Binder design notes for a halobacterial UspA domain

A lone tyrosine on a loop marks this site on a UspA domain-containing protein from Halobacteria. The rest of the site is helical, mixing nonpolar side chains and exposed glycines with many acidic residues.

Target sequence: MPRALVAIEDTDRDRDVLQRARTFAIGADIDLVVVALATPDEYEEVERTLDEIGRAEHTSYDEDAILEGLFGDVDDLAHEVLGDAVDYELRPVVADTSNQATSIVDIAQNTDCDHVFLAGVRRSPTKKAIFGDRAQQVILEFEGYVTVSMGR

Starting minibinder, 70 residues: GKEEIRAEIKYLNGRILAEHVKVYNAMKKVLASDKYSEKTKEELVEALEEYFKEFKSELDKEIEELEELL

The binder meets the target with its first helix, where all the mutations below sit. The target's loop tyrosine is Y61, flanked by a stretch from V46 to E57 and another from A65 to H79. All structures and binding outcomes here come from computation, not measurement. Each variant is built on the running best and compared with it, beginning with the starting design.

1. A18D ranks far worse than the starting design. The binder's A18 only grazes the target's E68, G69 and G72, and with aspartate there the complex cannot be modelled with confidence. A likely reason is charge: the new carboxylate would face a surface already lined by E68 and D73. Alanine stays.

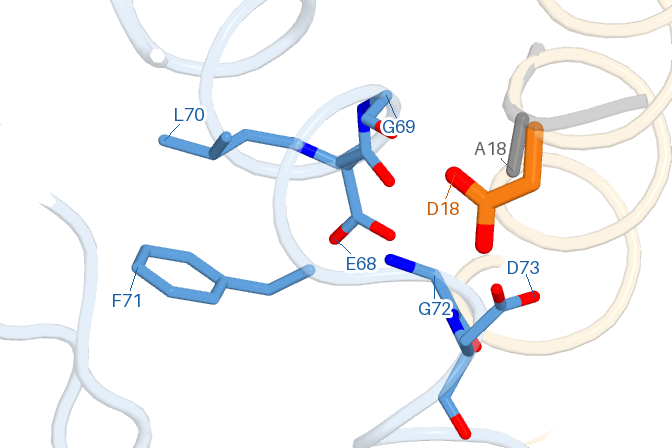
A18D overlaid on the earlier design's pose near target E68, G69, G72 and D73, with the old side chain in gray, the new one in orange and target residues in blue. Throughout, dashed lines are the polar contacts of just the one model drawn; the text follows the consensus of the predictions, so the two can differ.

2. With G14P/A18P, predicted binding is weaker. The binder's G14 lies lightly against target E68, and A18 against E68, G69 and G72; the double mutant has no reliable placement. Proline lacks the backbone NH that a helix needs for hydrogen bonding, so distortion of the binding helix is plausible. The effects of the two mutations cannot be separated, and neither is kept.

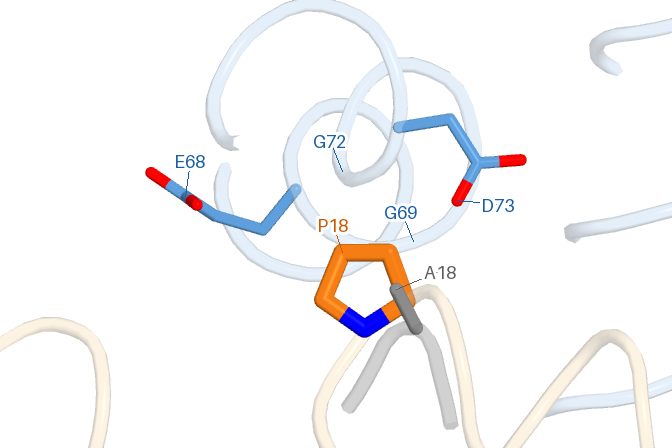
A18P overlaid on the earlier design's pose, beside target E68, G69, G72 and D73.

3. L17E is predicted to bind far worse. Leucine rests against the target's Y61 and A65, while the glutamate variant yields no trustworthy pose. An aromatic ring and a methyl group suit a nonpolar neighbor, and would probably do little to repay the cost of stripping water from a charged one. L17 remains.

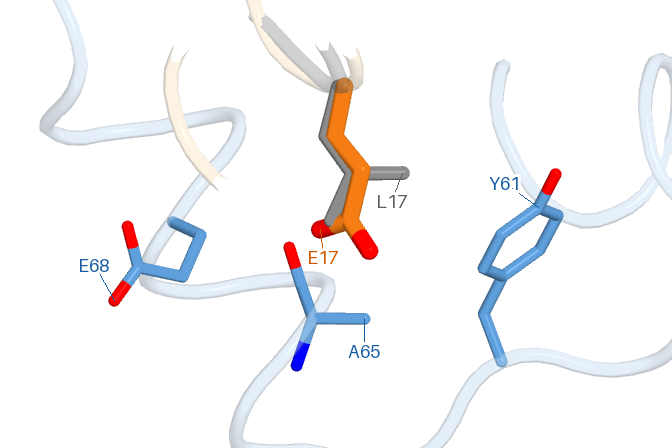
L17E superimposed on the earlier design's pose, with target Y61, A65 and E68.

4. V21I lowers predicted affinity. The binder's valine nestles against target V46, T49 and L50. Isoleucine keeps T49 and L50 but trades V46 for G69. Both side chains are nonpolar and beta-branched, so the extra carbon may alter the fit, though the contacts give no clear reason for the loss. The starting design is still the running best.

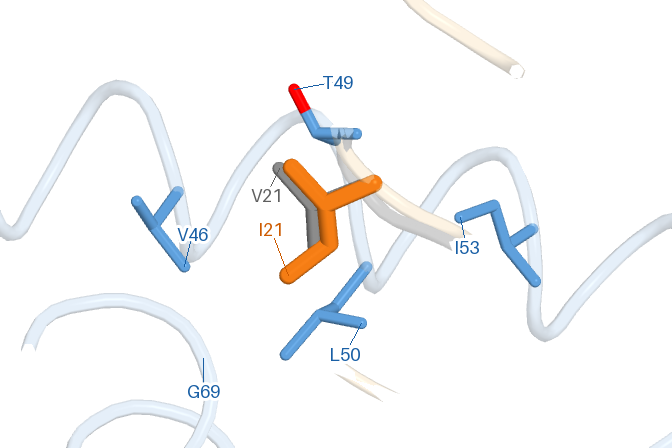
V21I among target V46, T49, L50, I53 and G69.

5. Y11F ranks worse. The binder's tyrosine lies along target D75, D76 and H79 and hydrogen bonds to D76; with phenylalanine, the binding mode is uncertain. Only the hydroxyl is removed, which suggests that a polar group helps at this acidic end of the site, at least in the present design. Tyrosine is retained.

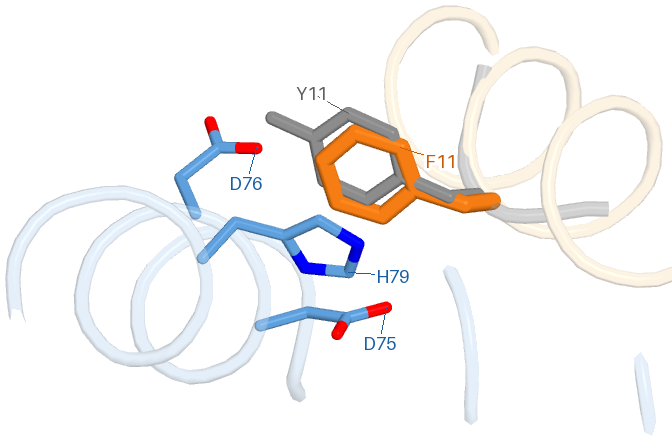
Y11F next to target D75, D76 and H79.

6. Predicted binding is stronger with V21I/Y24W, which becomes the running best. I21 again touches target T49, L50 and G69. Tryptophan preserves the tyrosine's contacts with T49, E52 and I53, including a hydrogen bond to E52, and extends to A56. The binder's H20 also picks up target E57. Since V21I alone ranks worse, the gain points to Y24W, whose larger ring can cover more surface while still offering a hydrogen bond donor. Whether isoleucine helps alongside it is unknown, because Y24W is not tested alone.

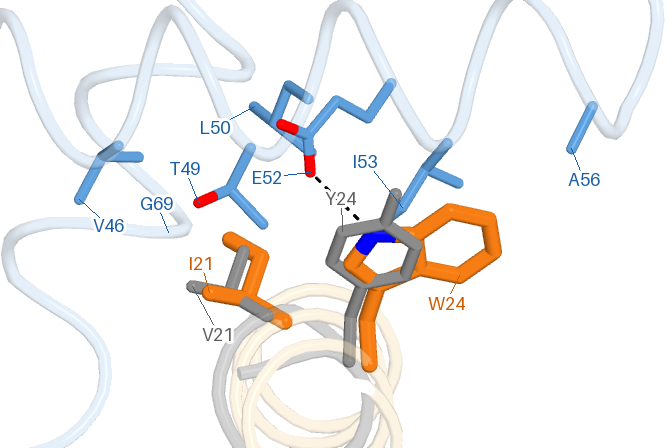
Y24W and V21I with target V46, T49, L50, E52, I53, A56 and G69.

7. For W24L, predicted affinity is far lower. Tryptophan spans target T49, E52, I53 and A56, whereas the leucine variant cannot be placed confidently. Leucine has neither the broad flat face nor the donor for E52 that tyrosine and tryptophan share, so being hydrophobic seems insufficient here. W24 stays.

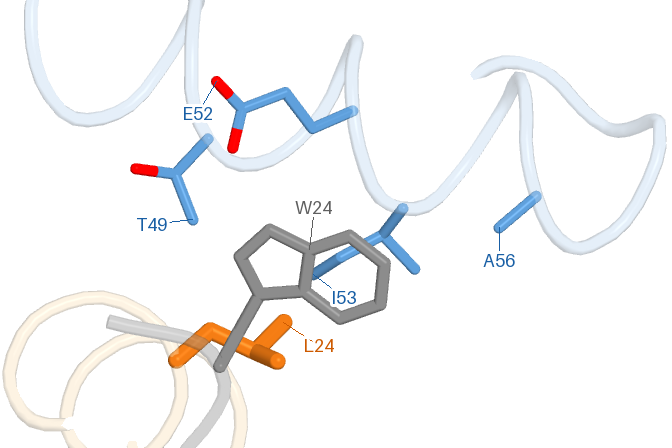
W24L facing target T49, E52, I53 and A56.

8. H20K is predicted to bind better and takes over as the running best. Histidine leans on target I53 and E57. Lysine keeps the I53 contact, forms a salt bridge with E57 and hydrogen bonds to Y61, although the binder's L17 loses a contact with target L50. Lysine's construction probably suits the spot: its carbon chain can lie on isoleucine while its charged tip reaches polar partners.

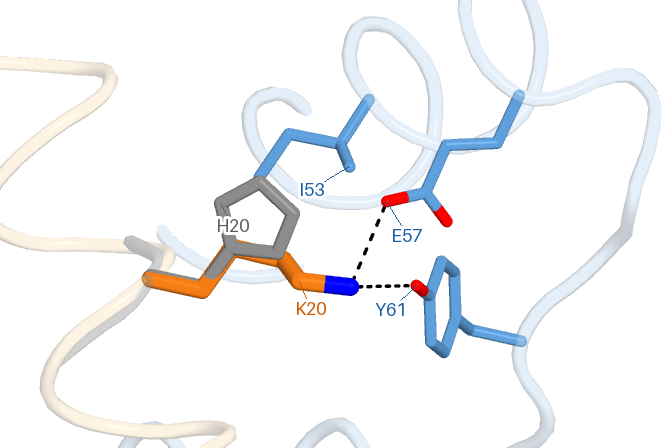
H20K alongside target I53, E57 and Y61.

9. Y11L gives weaker predicted binding. Tyrosine's contacts with target D75, D76 and H79, including the hydrogen bond to D76, shrink to a glancing touch on D75. The binder's R15 settles against D76, but its E8 loses a hydrogen bond to H79. As with phenylalanine, a purely nonpolar side chain appears to be a poor match for these aspartates, and the mutation is dropped.

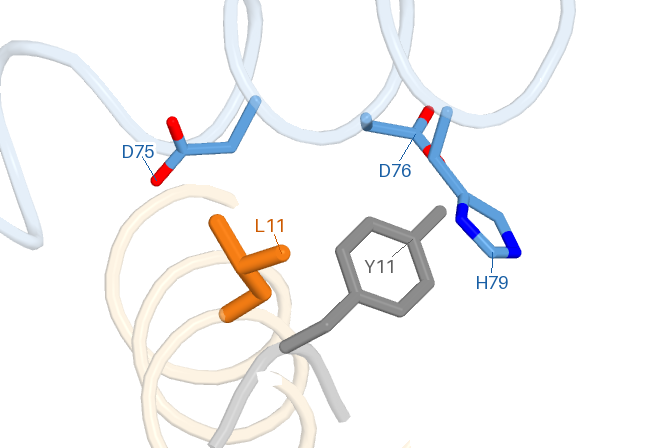
Y11L near target D75, D76 and H79.

10. A18R ranks better, making it the new running best. Where alanine only brushes the surface, arginine lies across target E68 and G72 and forms salt bridges with E68, D73 and D76. Glycine has no side chain, which presumably leaves room for arginine to reach the surrounding acids. The binder's L17 gains contact with E68 too. In exchange, binder E8 loses its hydrogen bond to H79, and Y11 loses both its contact with D75 and its hydrogen bond to D76.

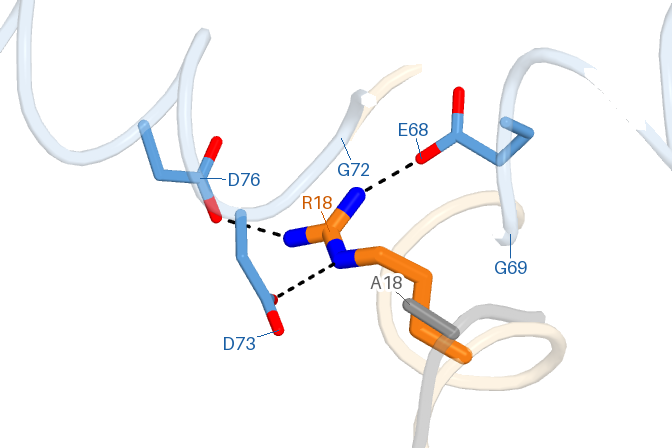
A18R with target E68, G69, G72, D73 and D76.

11. R15K leaves predicted affinity about the same. By now the binder's R15 only skims target E68 and D76, and lysine skims just D76. Elsewhere, binder K28 no longer nestles against target E52. Exchanging one positive residue for another at such a loosely engaged position would be expected to matter little. The running best keeps R15.

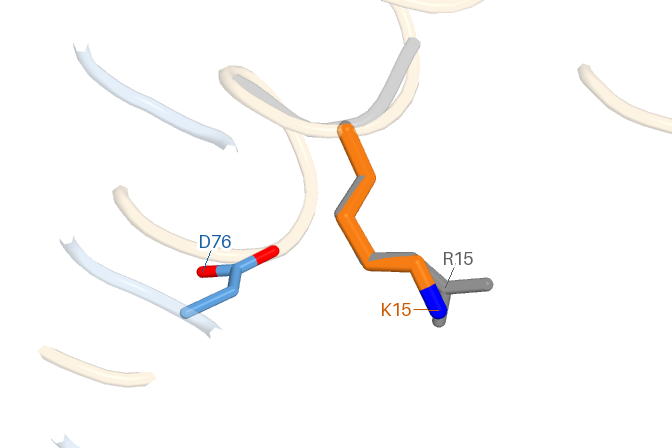
R15K beside target D76.

12. K28R ranks about level with the running best. Lysine lies against target E52 and forms a salt bridge with it. Arginine keeps the bridge and gives up the close packing, adding a hydrogen bond to T49. Either positive side chain seems adequate for this glutamate, and K28 is left in place.

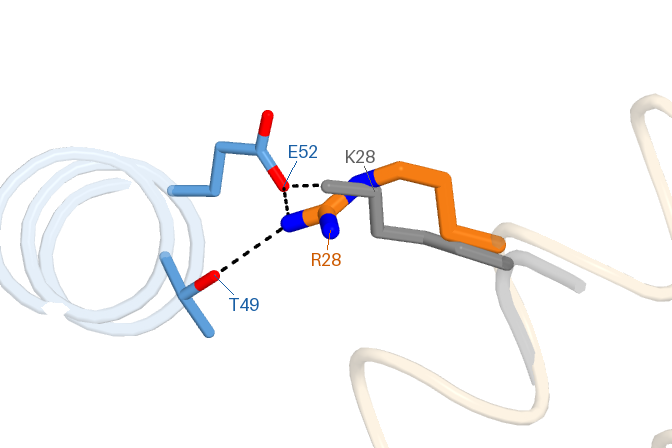
K28R with target T49 and E52.

13. Predicted binding is far weaker with R18M. Methionine contacts target G72 and D73, but the salt bridges to E68, D73 and D76 are gone. The binder's Y11 recovers its hydrogen bond to D76 and its contact with H79, which evidently does not compensate. Methionine is also long and flexible, so the comparison suggests that arginine's charged, hydrogen-bonding head matters more than reach alone. That fits the result for aspartate as well. R18 stays.

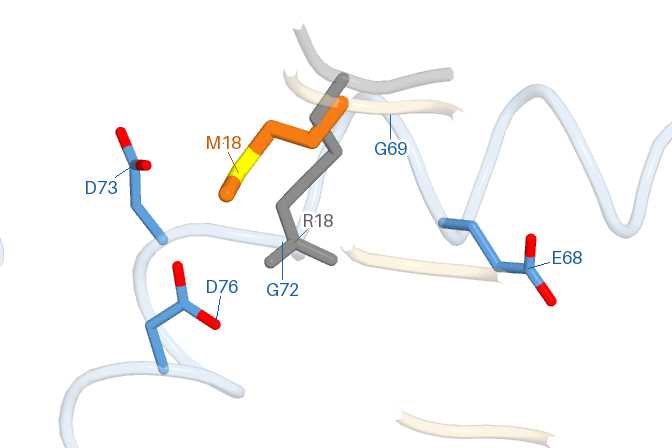
R18M against target E68, G69, G72, D73 and D76.

14. Y11N/K22R is predicted to bind about as well as the running best. The binder's Y11 is now only in marginal contact with target D76, and asparagine makes a hydrogen bond there. R22 preserves the lysine's salt bridge to D73, while binder R18 gains close contact with that same aspartate. Position 11 may matter less with R18 present, or asparagine may supply the polarity that phenylalanine and leucine lack. The two mutations could also offset each other. Neither is carried forward.

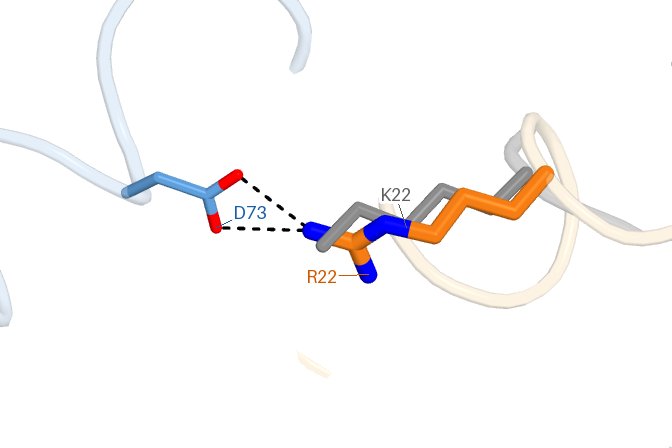
K22R next to target D73.

15. L17R ranks far worse. Leucine sits against target Y61, A65 and E68. Arginine still touches Y61 and A65, reaches L50 and forms a salt bridge with E68, and the binder's R18 gains contact with G69. However, binder K20 loses its hydrogen bond to Y61. The contacts alone do not explain so large a drop. Since glutamate also fares badly here, the likely lesson is that this partly nonpolar spot tolerates charge of either sign poorly. Leucine is kept.

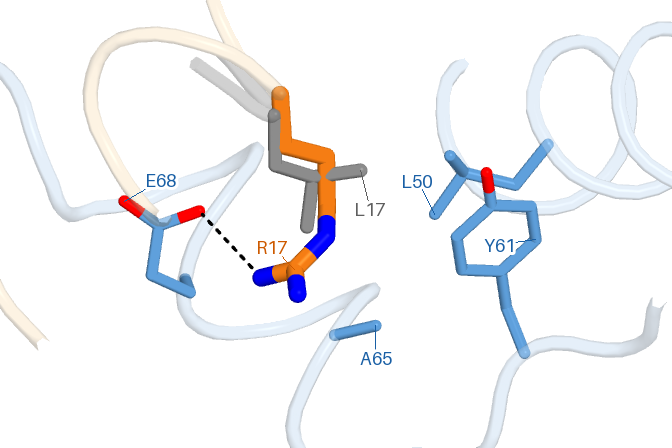
L17R among target L50, Y61, A65 and E68.

16. With K22N, predicted affinity is essentially unchanged. The lysine's salt bridge to target D73 disappears, asparagine finds no lasting partner, and the binder's N25 loses its hydrogen bond to T49. Those interactions appear dispensable, perhaps in part because R18 already pairs with D73. The running best keeps K22.

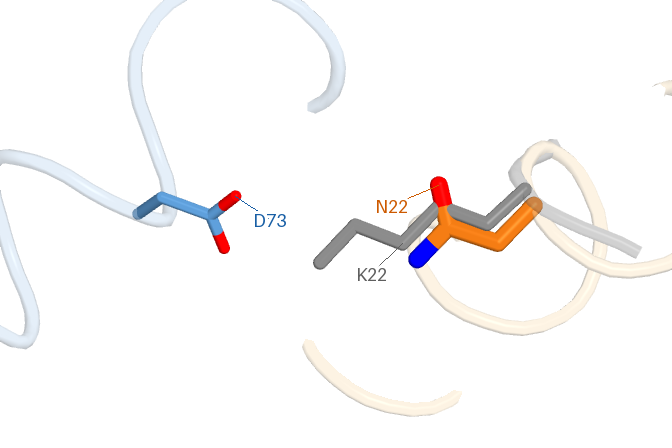
K22N beside target D73.

The overall best is the design from variant 10, carrying A18R/H20K/V21I/Y24W. It ranks far better than the starting design, and its interface is predicted with confidence.

Final sequence: GKEEIRAEIKYLNGRILREKIKVWNAMKKVLASDKYSEKTKEELVEALEEYFKEFKSELDKEIEELEELL

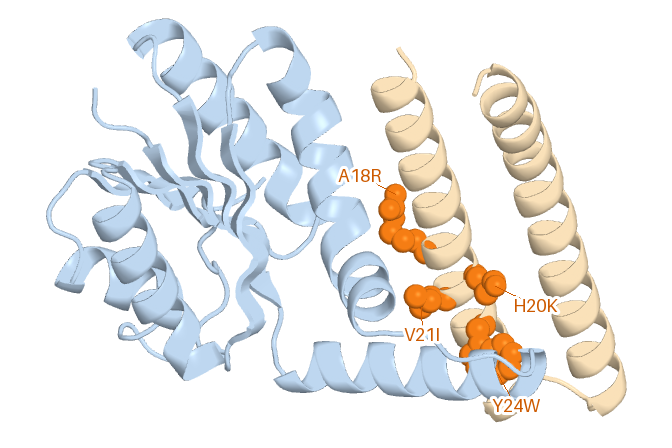
The whole final complex, with the target in pale blue, the binder in pale orange and the side chains that differ from the start as orange spheres.

For this target, the predictions favor a helix that combines nonpolar contacts with well-placed positive charges. Binder positions 17, 18, 20 and 24 carry the clearest signals. Position 17 favors leucine against target Y61 and A65. Position 18 favors arginine, lying over G72 and reaching E68, D73 and D76. Position 20 favors lysine over histidine, crossing I53 to meet E57 and Y61. Position 24 favors a large aromatic with a hydrogen bond donor, tryptophan in the best design, spread over T49, I53 and A56 and bonded to E52.

Position 21 supplies a nonpolar contact with target L50, though isoleucine is never shown to beat valine. The supporting positions are more forgiving in the predictions: lysine or arginine serves at 15 and 28, and 22 can give up its salt bridge. Position 11 is safest left polar, although its nonpolar replacements are tested only before R18 arrives.

The predictions argue against charge of either sign at 17, an acidic or nonpolar replacement for R18, leucine at 24, and paired prolines within the binding helix. Acidic as this target is, a new salt bridge is favored only where the rest of the side chain also suits its surroundings.